An arginine on a strand of the target, an antibiotic biosynthesis monooxygenase from Actinomycetes, met the starting antibody Fv in two ways: its side chain paired with an aspartate, and its backbone formed hydrogen bonds with heavy-chain loops.

Target: MAYVVLATWIAKPGEADAIRKILETVTPGNRAEEKVLAFQAHVSKDDPNTFVLYEKYADASGYADHRGTEAFKTHVLGDAIPRLADRTVREFETIE

Starting Fv: VH: EVQLVQSGAEVKKPGESLKISCKGSGYTSTKYYIAWVRQMPGKGLEWMGMIDMDLEDIRYSPSFQGQVTISADKSITTAYLQWSSLKASDTAMYYCARRPASSPEGLQYWGQGTLVTVSS VL: DIVMTQTPLSSPVTLGQPASISCRSSQSLELSGGENRLSWLQQRPGQPPRLLIYKASNRFSGVPDRFSGSGAGTDFTLKISRVEAEDVGVYYCMQYILPPYTFGGGTKVEIK

This is the structural model for those sequences.
Amino acid sequence: MAYVVLATWIAKPGEADAIRKILETVTPGNRAEEKVLAFQAHVSKDDPNTFVLYEKYADASGYADHRGTEAFKTHVLGDAIPRLADRTVREFETIE
Amino acid sequence: EVQLVQSGAEVKKPGESLKISCKGSGYTSTKYYIAWVRQMPGKGLEWMGMIDMDLEDIRYSPSFQGQVTISADKSITTAYLQWSSLKASDTAMYYCARRPASSPEGLQYWGQGTLVTVSS
Amino acid sequence: DIVMTQTPLSSPVTLGQPASISCRSSQSLELSGGENRLSWLQQRPGQPPRLLIYKASNRFSGVPDRFSGSGAGTDFTLKISRVEAEDVGVYYCMQYILPPYTFGGGTKVEIK
């Protein structure tokens, strides 16, 4: 069983390009984390301010480890989060 | 069931510090926001700010930025609202309310309120 | 900040009759997918607020079906089809599309 996080980020007006660039910057490092099995950011085809992040981890400790990285602290907490109007997080287990 | 239990009423003098608490319980994810809302006597509601209980990221209303401190201890599922130096104009009812991180459904659950009275 | 304007300020209603409360916002509360980030809260005398309606028209769990919300964009309405004694209190709209979240000034519903 893998642990999946679906995060939805809605950028503040005018911040979508910055959010996109942050997601491009962090994705290679996120994918290199030991317990990250998949990481893919998406932008809505209908709304350029809406992003969906698909994050798959070996287990829940992988998500905890991810949130403790310097990259997360710098780029997500320090840069992306202040640019968001809204953020939601949903958690899943894989069916297998 | 989800419950938010706030600390008891406070009577303080101008210049004193204060920290009030909001403790959550029930079958909930650790992924939610706690908002603080002020209601001055006979007045409406004012959103003061919110904290993400998982990330501990804090957002303040500009009207309250630098006036209060919002914090949390997620190990005991508790959020705090704190003043370093109270003013008489801080006399109000203070509510905490929670919003789940998984659903943008507004402020679903509310604490019972903490009455703070600041007078000489 | 998004300004929320409620009318009327007071709504005295005969028991069993309908009540209608209006809320207008200074900016659209509609996401590009059509979802409106508007909620309605009820505050009974001496009690904390409680959620009635979210996303402009969705009743929260446990809210009687005599409460309904409608509207989109900048204009929203809360209706109570038949006012009961327990419906006395102050009703607030709140936007949650963009921090800081803001409330309308409130509408007092009372039995005349």

All structures and outcomes here were computed, not measured. Numbering is sequential along each chain. Binder residues are labelled heavy or light, and unlabelled ones, such as that arginine, R87, are the target's. Each mutant was built on and compared with the incumbent, the best design so far.

The first mutant, heavy S103N, replaced a CDR-H3 serine that had no lasting contact with the target. In silico, its affinity was on par with the starting design, which remained the incumbent. The asparagine found no steady partner either.

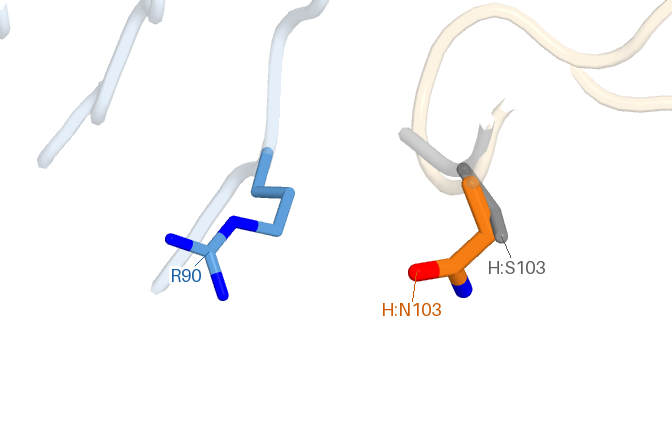
Heavy S103N is shown near R90, with the old side chain gray, the new one orange and the target blue. Here and below, any dashes link polar atoms that lie close in one sampled model; a bond that most other predictions lack is treated as absent in the text.

Heavy A101I enlarged a CDR-H3 alanine whose backbone hydrogen-bonded to that of V89. The replacement improved predicted binding and was carried forward. Isoleucine kept the bond and packed against T88 and V89. Covering the strand with a branched, nonpolar side chain apparently outweighed two losses: the bond from heavy R99 to the R87 backbone and the packing of heavy S102 against R90.

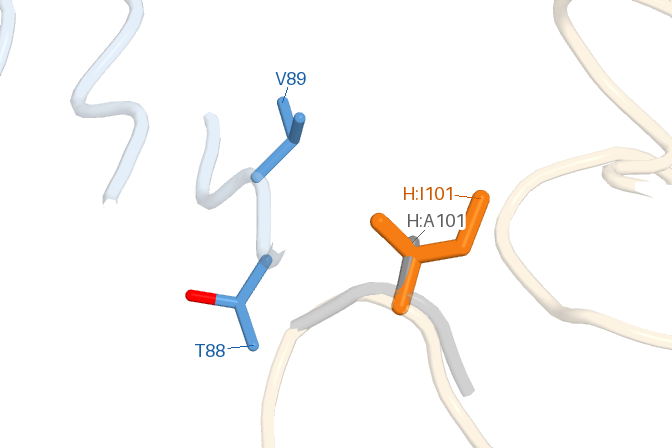
Heavy A101I is shown with T88 and V89.

Heavy R99K exchanged the CDR-H3 arginine that formed a salt bridge with D86. The predicted outcome was a loss of affinity. Lysine preserved that bridge, but heavy K31 lost its own with E91, and heavy Y33 lost its hydrogen bond to the R87 backbone. Charge alone seemed insufficient; arginine's broader guanidinium group may have helped to position the surrounding loops.

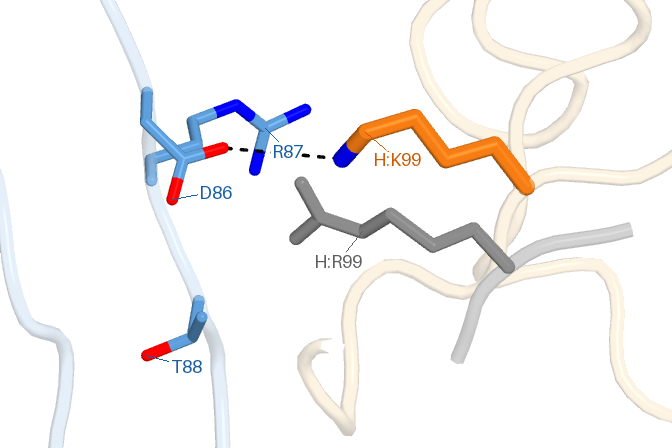
Heavy R99K is shown with D86, R87 and T88.

Light I97M altered a CDR-L3 residue that only grazed A85. Binding was predicted to be essentially untouched, and the incumbent stayed. Methionine merely brushed A85 too, suggesting that neither side chain contributed much.

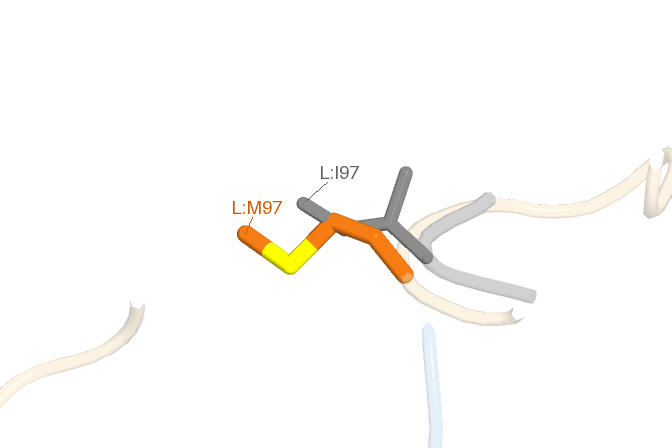
Light I97M is shown with no target residue near enough to draw.

Light R37Y replaced the CDR-L1 arginine that also paired with D86. This mutant was expected to lose affinity. Tyrosine made only glancing contact with I10 and D86, and a new salt bridge between heavy D54 and R87 apparently could not make up for the missing charge pair.

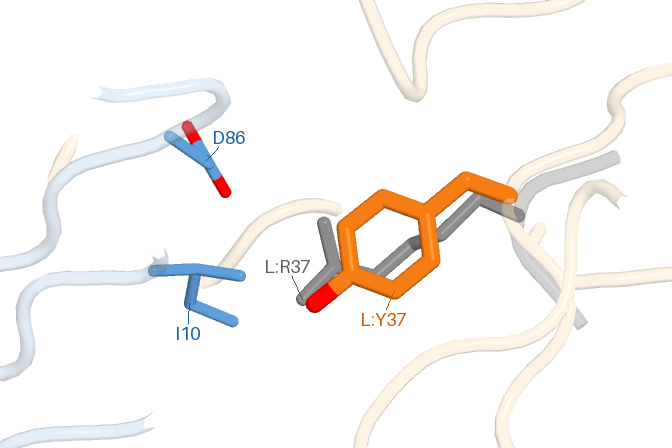
Light R37Y is shown with I10 and D86.

The next mutant combined heavy K31H, Y33E, R59W and I101E. The old residues had contacted, respectively, E91, the R87 backbone, the backbones of I81 and L84, and the strand at T88 and V89. The replacements sharply decreased predicted affinity. No reliable binding arrangement emerged, so the loss could not be assigned, although glutamate was a plausible misfit where isoleucine had packed.

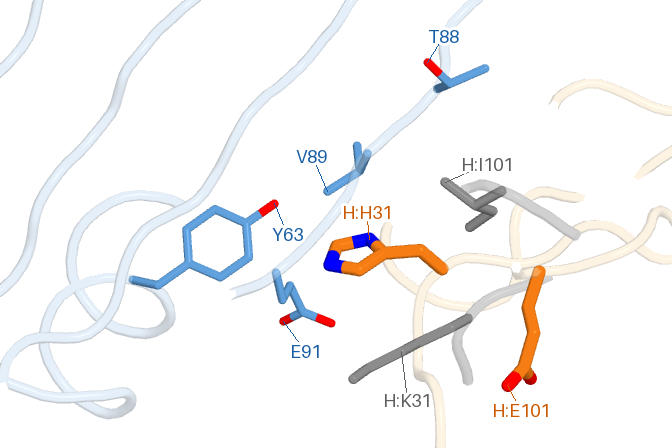
Heavy K31H and I101E are laid onto the incumbent's pose beside Y63, T88, V89 and E91.

Heavy I101L came with light S32G, R37Y and P99M. The isoleucine had lain against T88 and V89, while the light residues met D47, D86 and A85, respectively. Computed affinity declined relative to the incumbent. Leucine kept the V89 backbone bond but packed against R87, glycine bonded to D47 through its backbone, tyrosine gave up the D86 bridge, and methionine made no stable contact. Bonds from heavy Y33 to R87 and heavy R59 to L84 also disappeared. Light R37Y, unfavorable alone, probably contributed.

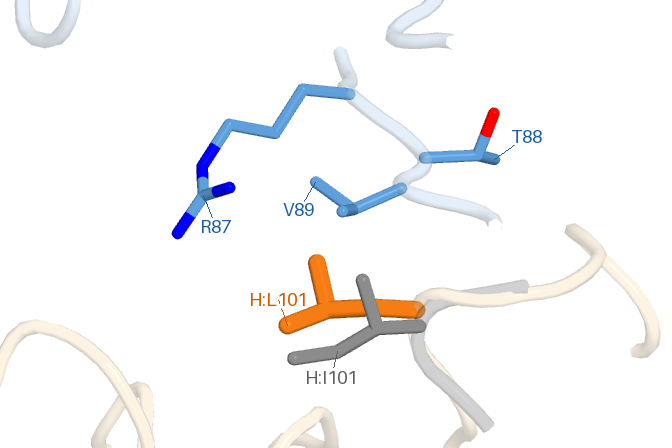
Heavy I101L is shown with R87, T88 and V89.

Heavy R59W, I101Y and S102D were joined by light R37N. The heavy arginine had bonded to the I81 and L84 backbones, isoleucine had covered T88 and V89, serine had skimmed the same strand, and the light arginine had paired with D86. The combination impaired modelled binding. The Fv sat differently, with tryptophan against L77 and bonded to the R67 backbone, tyrosine against I81, and the other new residues scarcely engaged. These contacts were apparently a poor exchange for the originals.

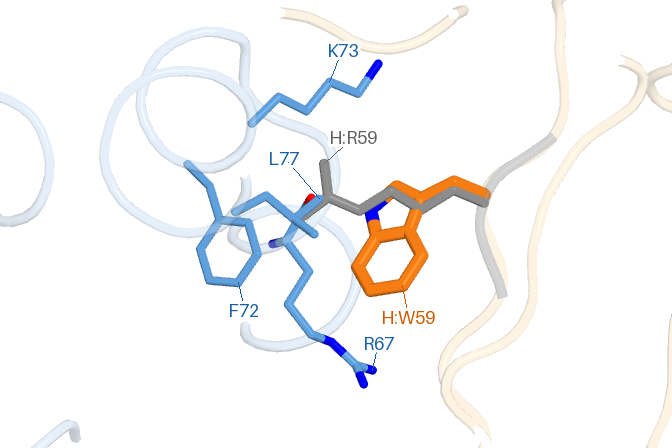
Heavy R59W is shown with R67, F72, K73 and L77, the incumbent laid onto the mutant's pose.

Heavy Y33D replaced the CDR-H1 tyrosine that hydrogen-bonded to the R87 backbone. The prediction was a large loss of affinity. The complex could not be placed with confidence. Aspartate was probably too short to reproduce the bond, and it put a charge where an aromatic ring had been.

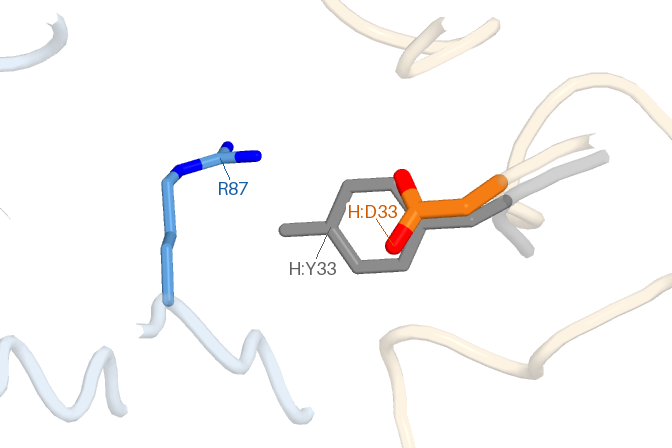
Heavy Y33D is shown with R87.

Heavy D52P, D54S and I101T, with light R37L, changed the salt-bridge partners of R87, R67 and D86 and the isoleucine over T88 and V89. Binding was predicted to be severely compromised. No dependable pose was found. Removing several charge pairs at once was a likely cause, though proline might also have distorted CDR-H2.

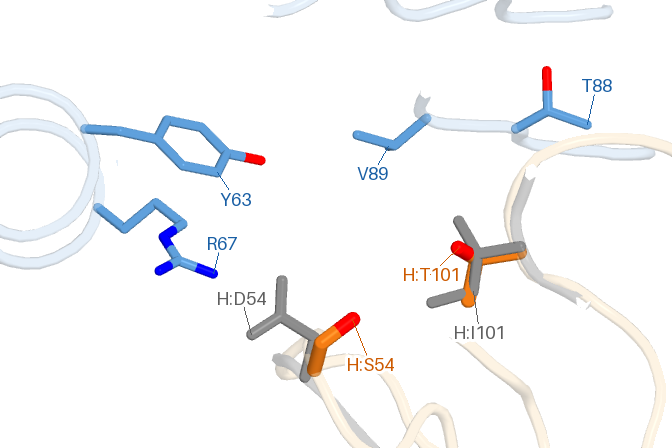
Heavy I101T and D54S are laid onto the incumbent's pose beside Y63, R67, T88 and V89.

Heavy Y33M, D54L and D57P accompanied light L98V. In that order, the original residues had bonded to the R87 backbone, paired with R67, grazed I81 and rested against A85. The mutant was expected to bind far more weakly. Its placement was uncertain, so contacts offered no explanation, but the result agreed with the earlier cost of replacing heavy Y33.

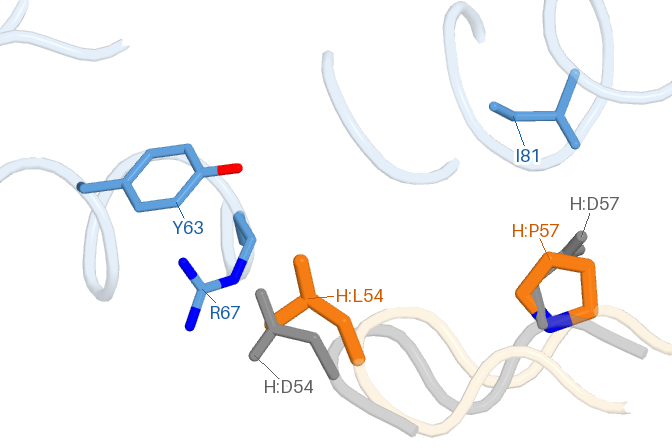
Heavy D54L and D57P are shown with Y63, R67 and I81.

Heavy D57F changed only the CDR-H2 aspartate that grazed I81. Introducing it greatly increased predicted affinity, and the mutant became the incumbent. Phenylalanine packed against I81 and P82, while light L98 gained contact with P13. An aromatic ring presumably suited this nonpolar helical patch better than a carboxylate, which is costly to remove from water.

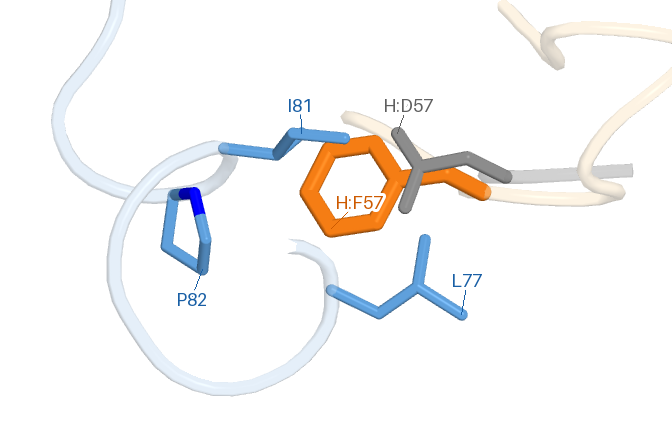
Heavy D57F is shown with L77, I81 and P82.

Heavy D54S, L55D and R59K were combined with light R37N. Their predecessors had, respectively, paired with R67, packed against F72 and L77, bonded to the L84 backbone near the like-charged K12, and paired with D86. In silico, affinity fell far below the incumbent's. Without a trustworthy pose the cause remained open, but lost salt bridges and a charge facing nonpolar residues were both plausible.

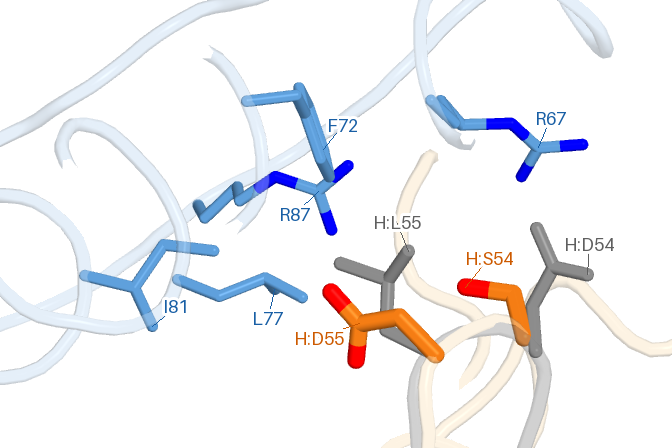
Heavy L55D and D54S are laid onto the incumbent's pose beside R67, F72, L77, I81 and R87.

Heavy P100E replaced a CDR-H3 proline with no persistent target contact. It hardly moved predicted binding, and the incumbent was retained. Glutamate likewise stayed unengaged, which probably explained why so different a residue was tolerated.

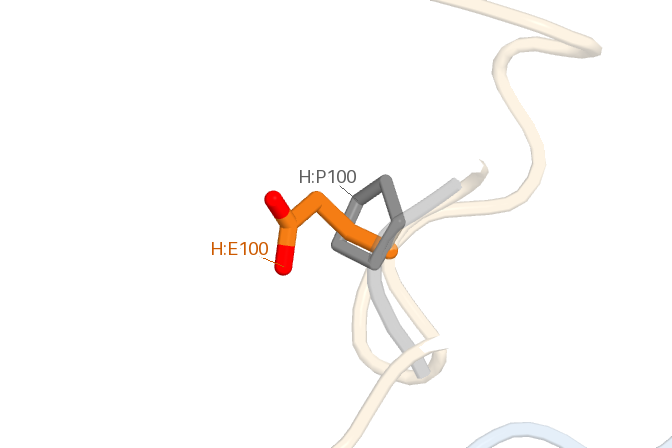
Heavy P100E is shown with no target residue within drawing range.

Heavy I101Y was combined with light S32K, R37K and L98R. The isoleucine had contacted T88 and V89, the serine D46 and D47, the arginine D86, and the leucine P13. The computed outcome was a steep loss of affinity. No convincing complex was obtained. Larger side chains may have crowded the interface, but no single replacement could be blamed.

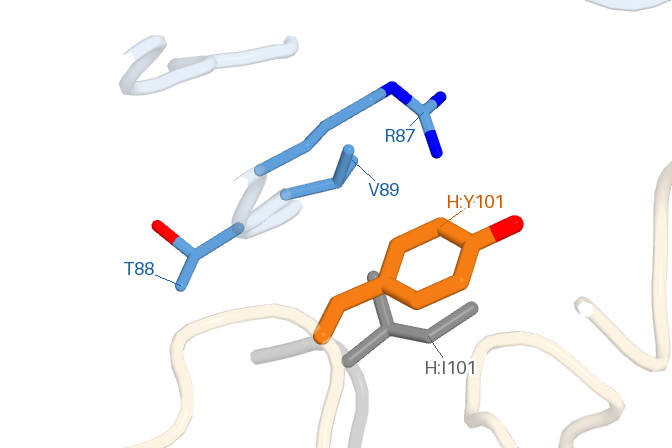
Heavy I101Y is laid onto the incumbent's pose beside R87, T88 and V89.

Heavy Y32S, P100E and E105D came with light S32A. Of the old residues, only the light serine had steadily touched the target, bonding to the D46 backbone and packing against D47. Binding was predicted to improve, and all four replacements were kept. Alanine retained only the D47 packing, and the three heavy positions still lacked steady contacts. Elsewhere, heavy L55 reached I81 and heavy R99 regained its R87 backbone bond, while heavy I101 left T88. The direct contacts did not explain the gain; a subtle resettling of the loops might have produced it.

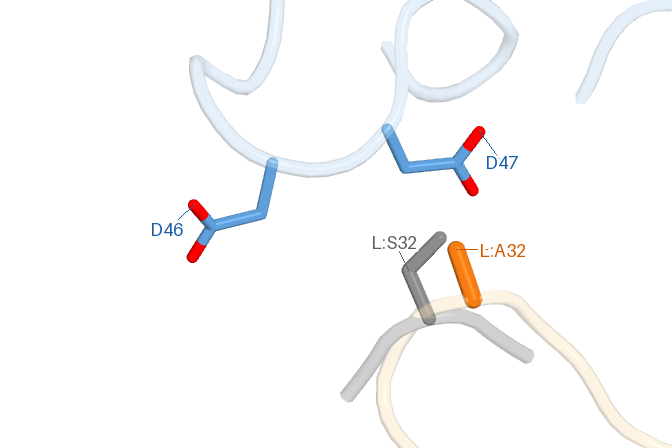
Light S32A is shown with D46 and D47.

Heavy R99L replaced the arginine that now engaged both D86 and the R87 backbone. The mutant was expected to lose much of its affinity. Leucine made no lasting contact, and heavy Y33, I101 and S102 lost their hydrogen bonds along the strand, despite new contacts at heavy K31 and D54. Together with the milder loss for lysine, this suggested that both the charge and the shape of arginine mattered.

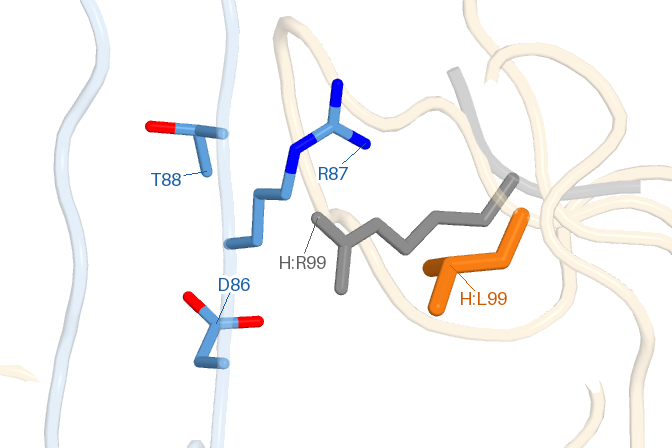
Heavy R99L is shown with D86, R87 and T88.

The best design overall carried heavy Y32S, D57F, P100E, A101I and E105D with light S32A. It had a confidently modelled interface and was predicted to bind far better than the starting Fv.

Final Fv: VH: EVQLVQSGAEVKKPGESLKISCKGSGYTSTKSYIAWVRQMPGKGLEWMGMIDMDLEFIRYSPSFQGQVTISADKSITTAYLQWSSLKASDTAMYYCARREISSPDGLQYWGQGTLVTVSS VL: DIVMTQTPLSSPVTLGQPASISCRSSQSLELAGGENRLSWLQQRPGQPPRLLIYKASNRFSGVPDRFSGSGAGTDFTLKISRVEAEDVGVYYCMQYILPPYTFGGGTKVEIK

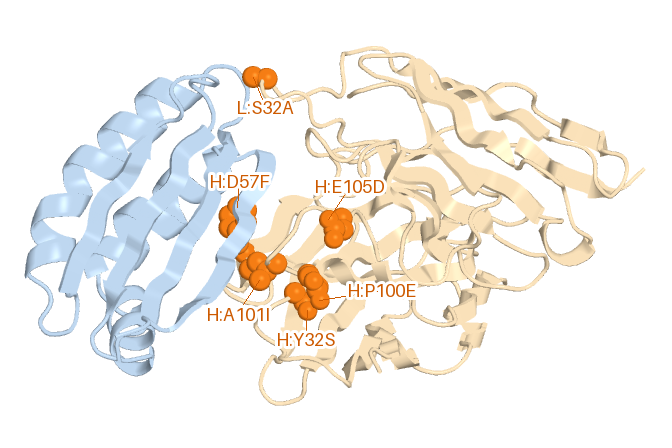
The final complex is shown with the target pale blue, the binder pale orange and side chains that differ from the start as orange spheres.

The predictions favored a binder that followed the target strand from D86 to E91 with polar contacts. The clearest preferences were arginines at heavy 99 and light 37 facing D86, and tyrosine at heavy 33 reaching the R87 backbone. At heavy 101, isoleucine added packing to a backbone bond with V89. The best design also kept heavy D52 and D54 against the basic pair R87 and R67, and heavy K31 against E91, although none was tested alone.

On the helical patch of F72, L77, I81 and P82, the predictions favored nonpolar side chains, above all phenylalanine at heavy 57, with leucine at heavy 55 less directly supported. Single replacements at heavy 100, heavy 103 and light 97 made little difference. The models disfavored replacing either arginine at D86, even with lysine at heavy 99, putting an acid at heavy 33, and changing several established contacts at once.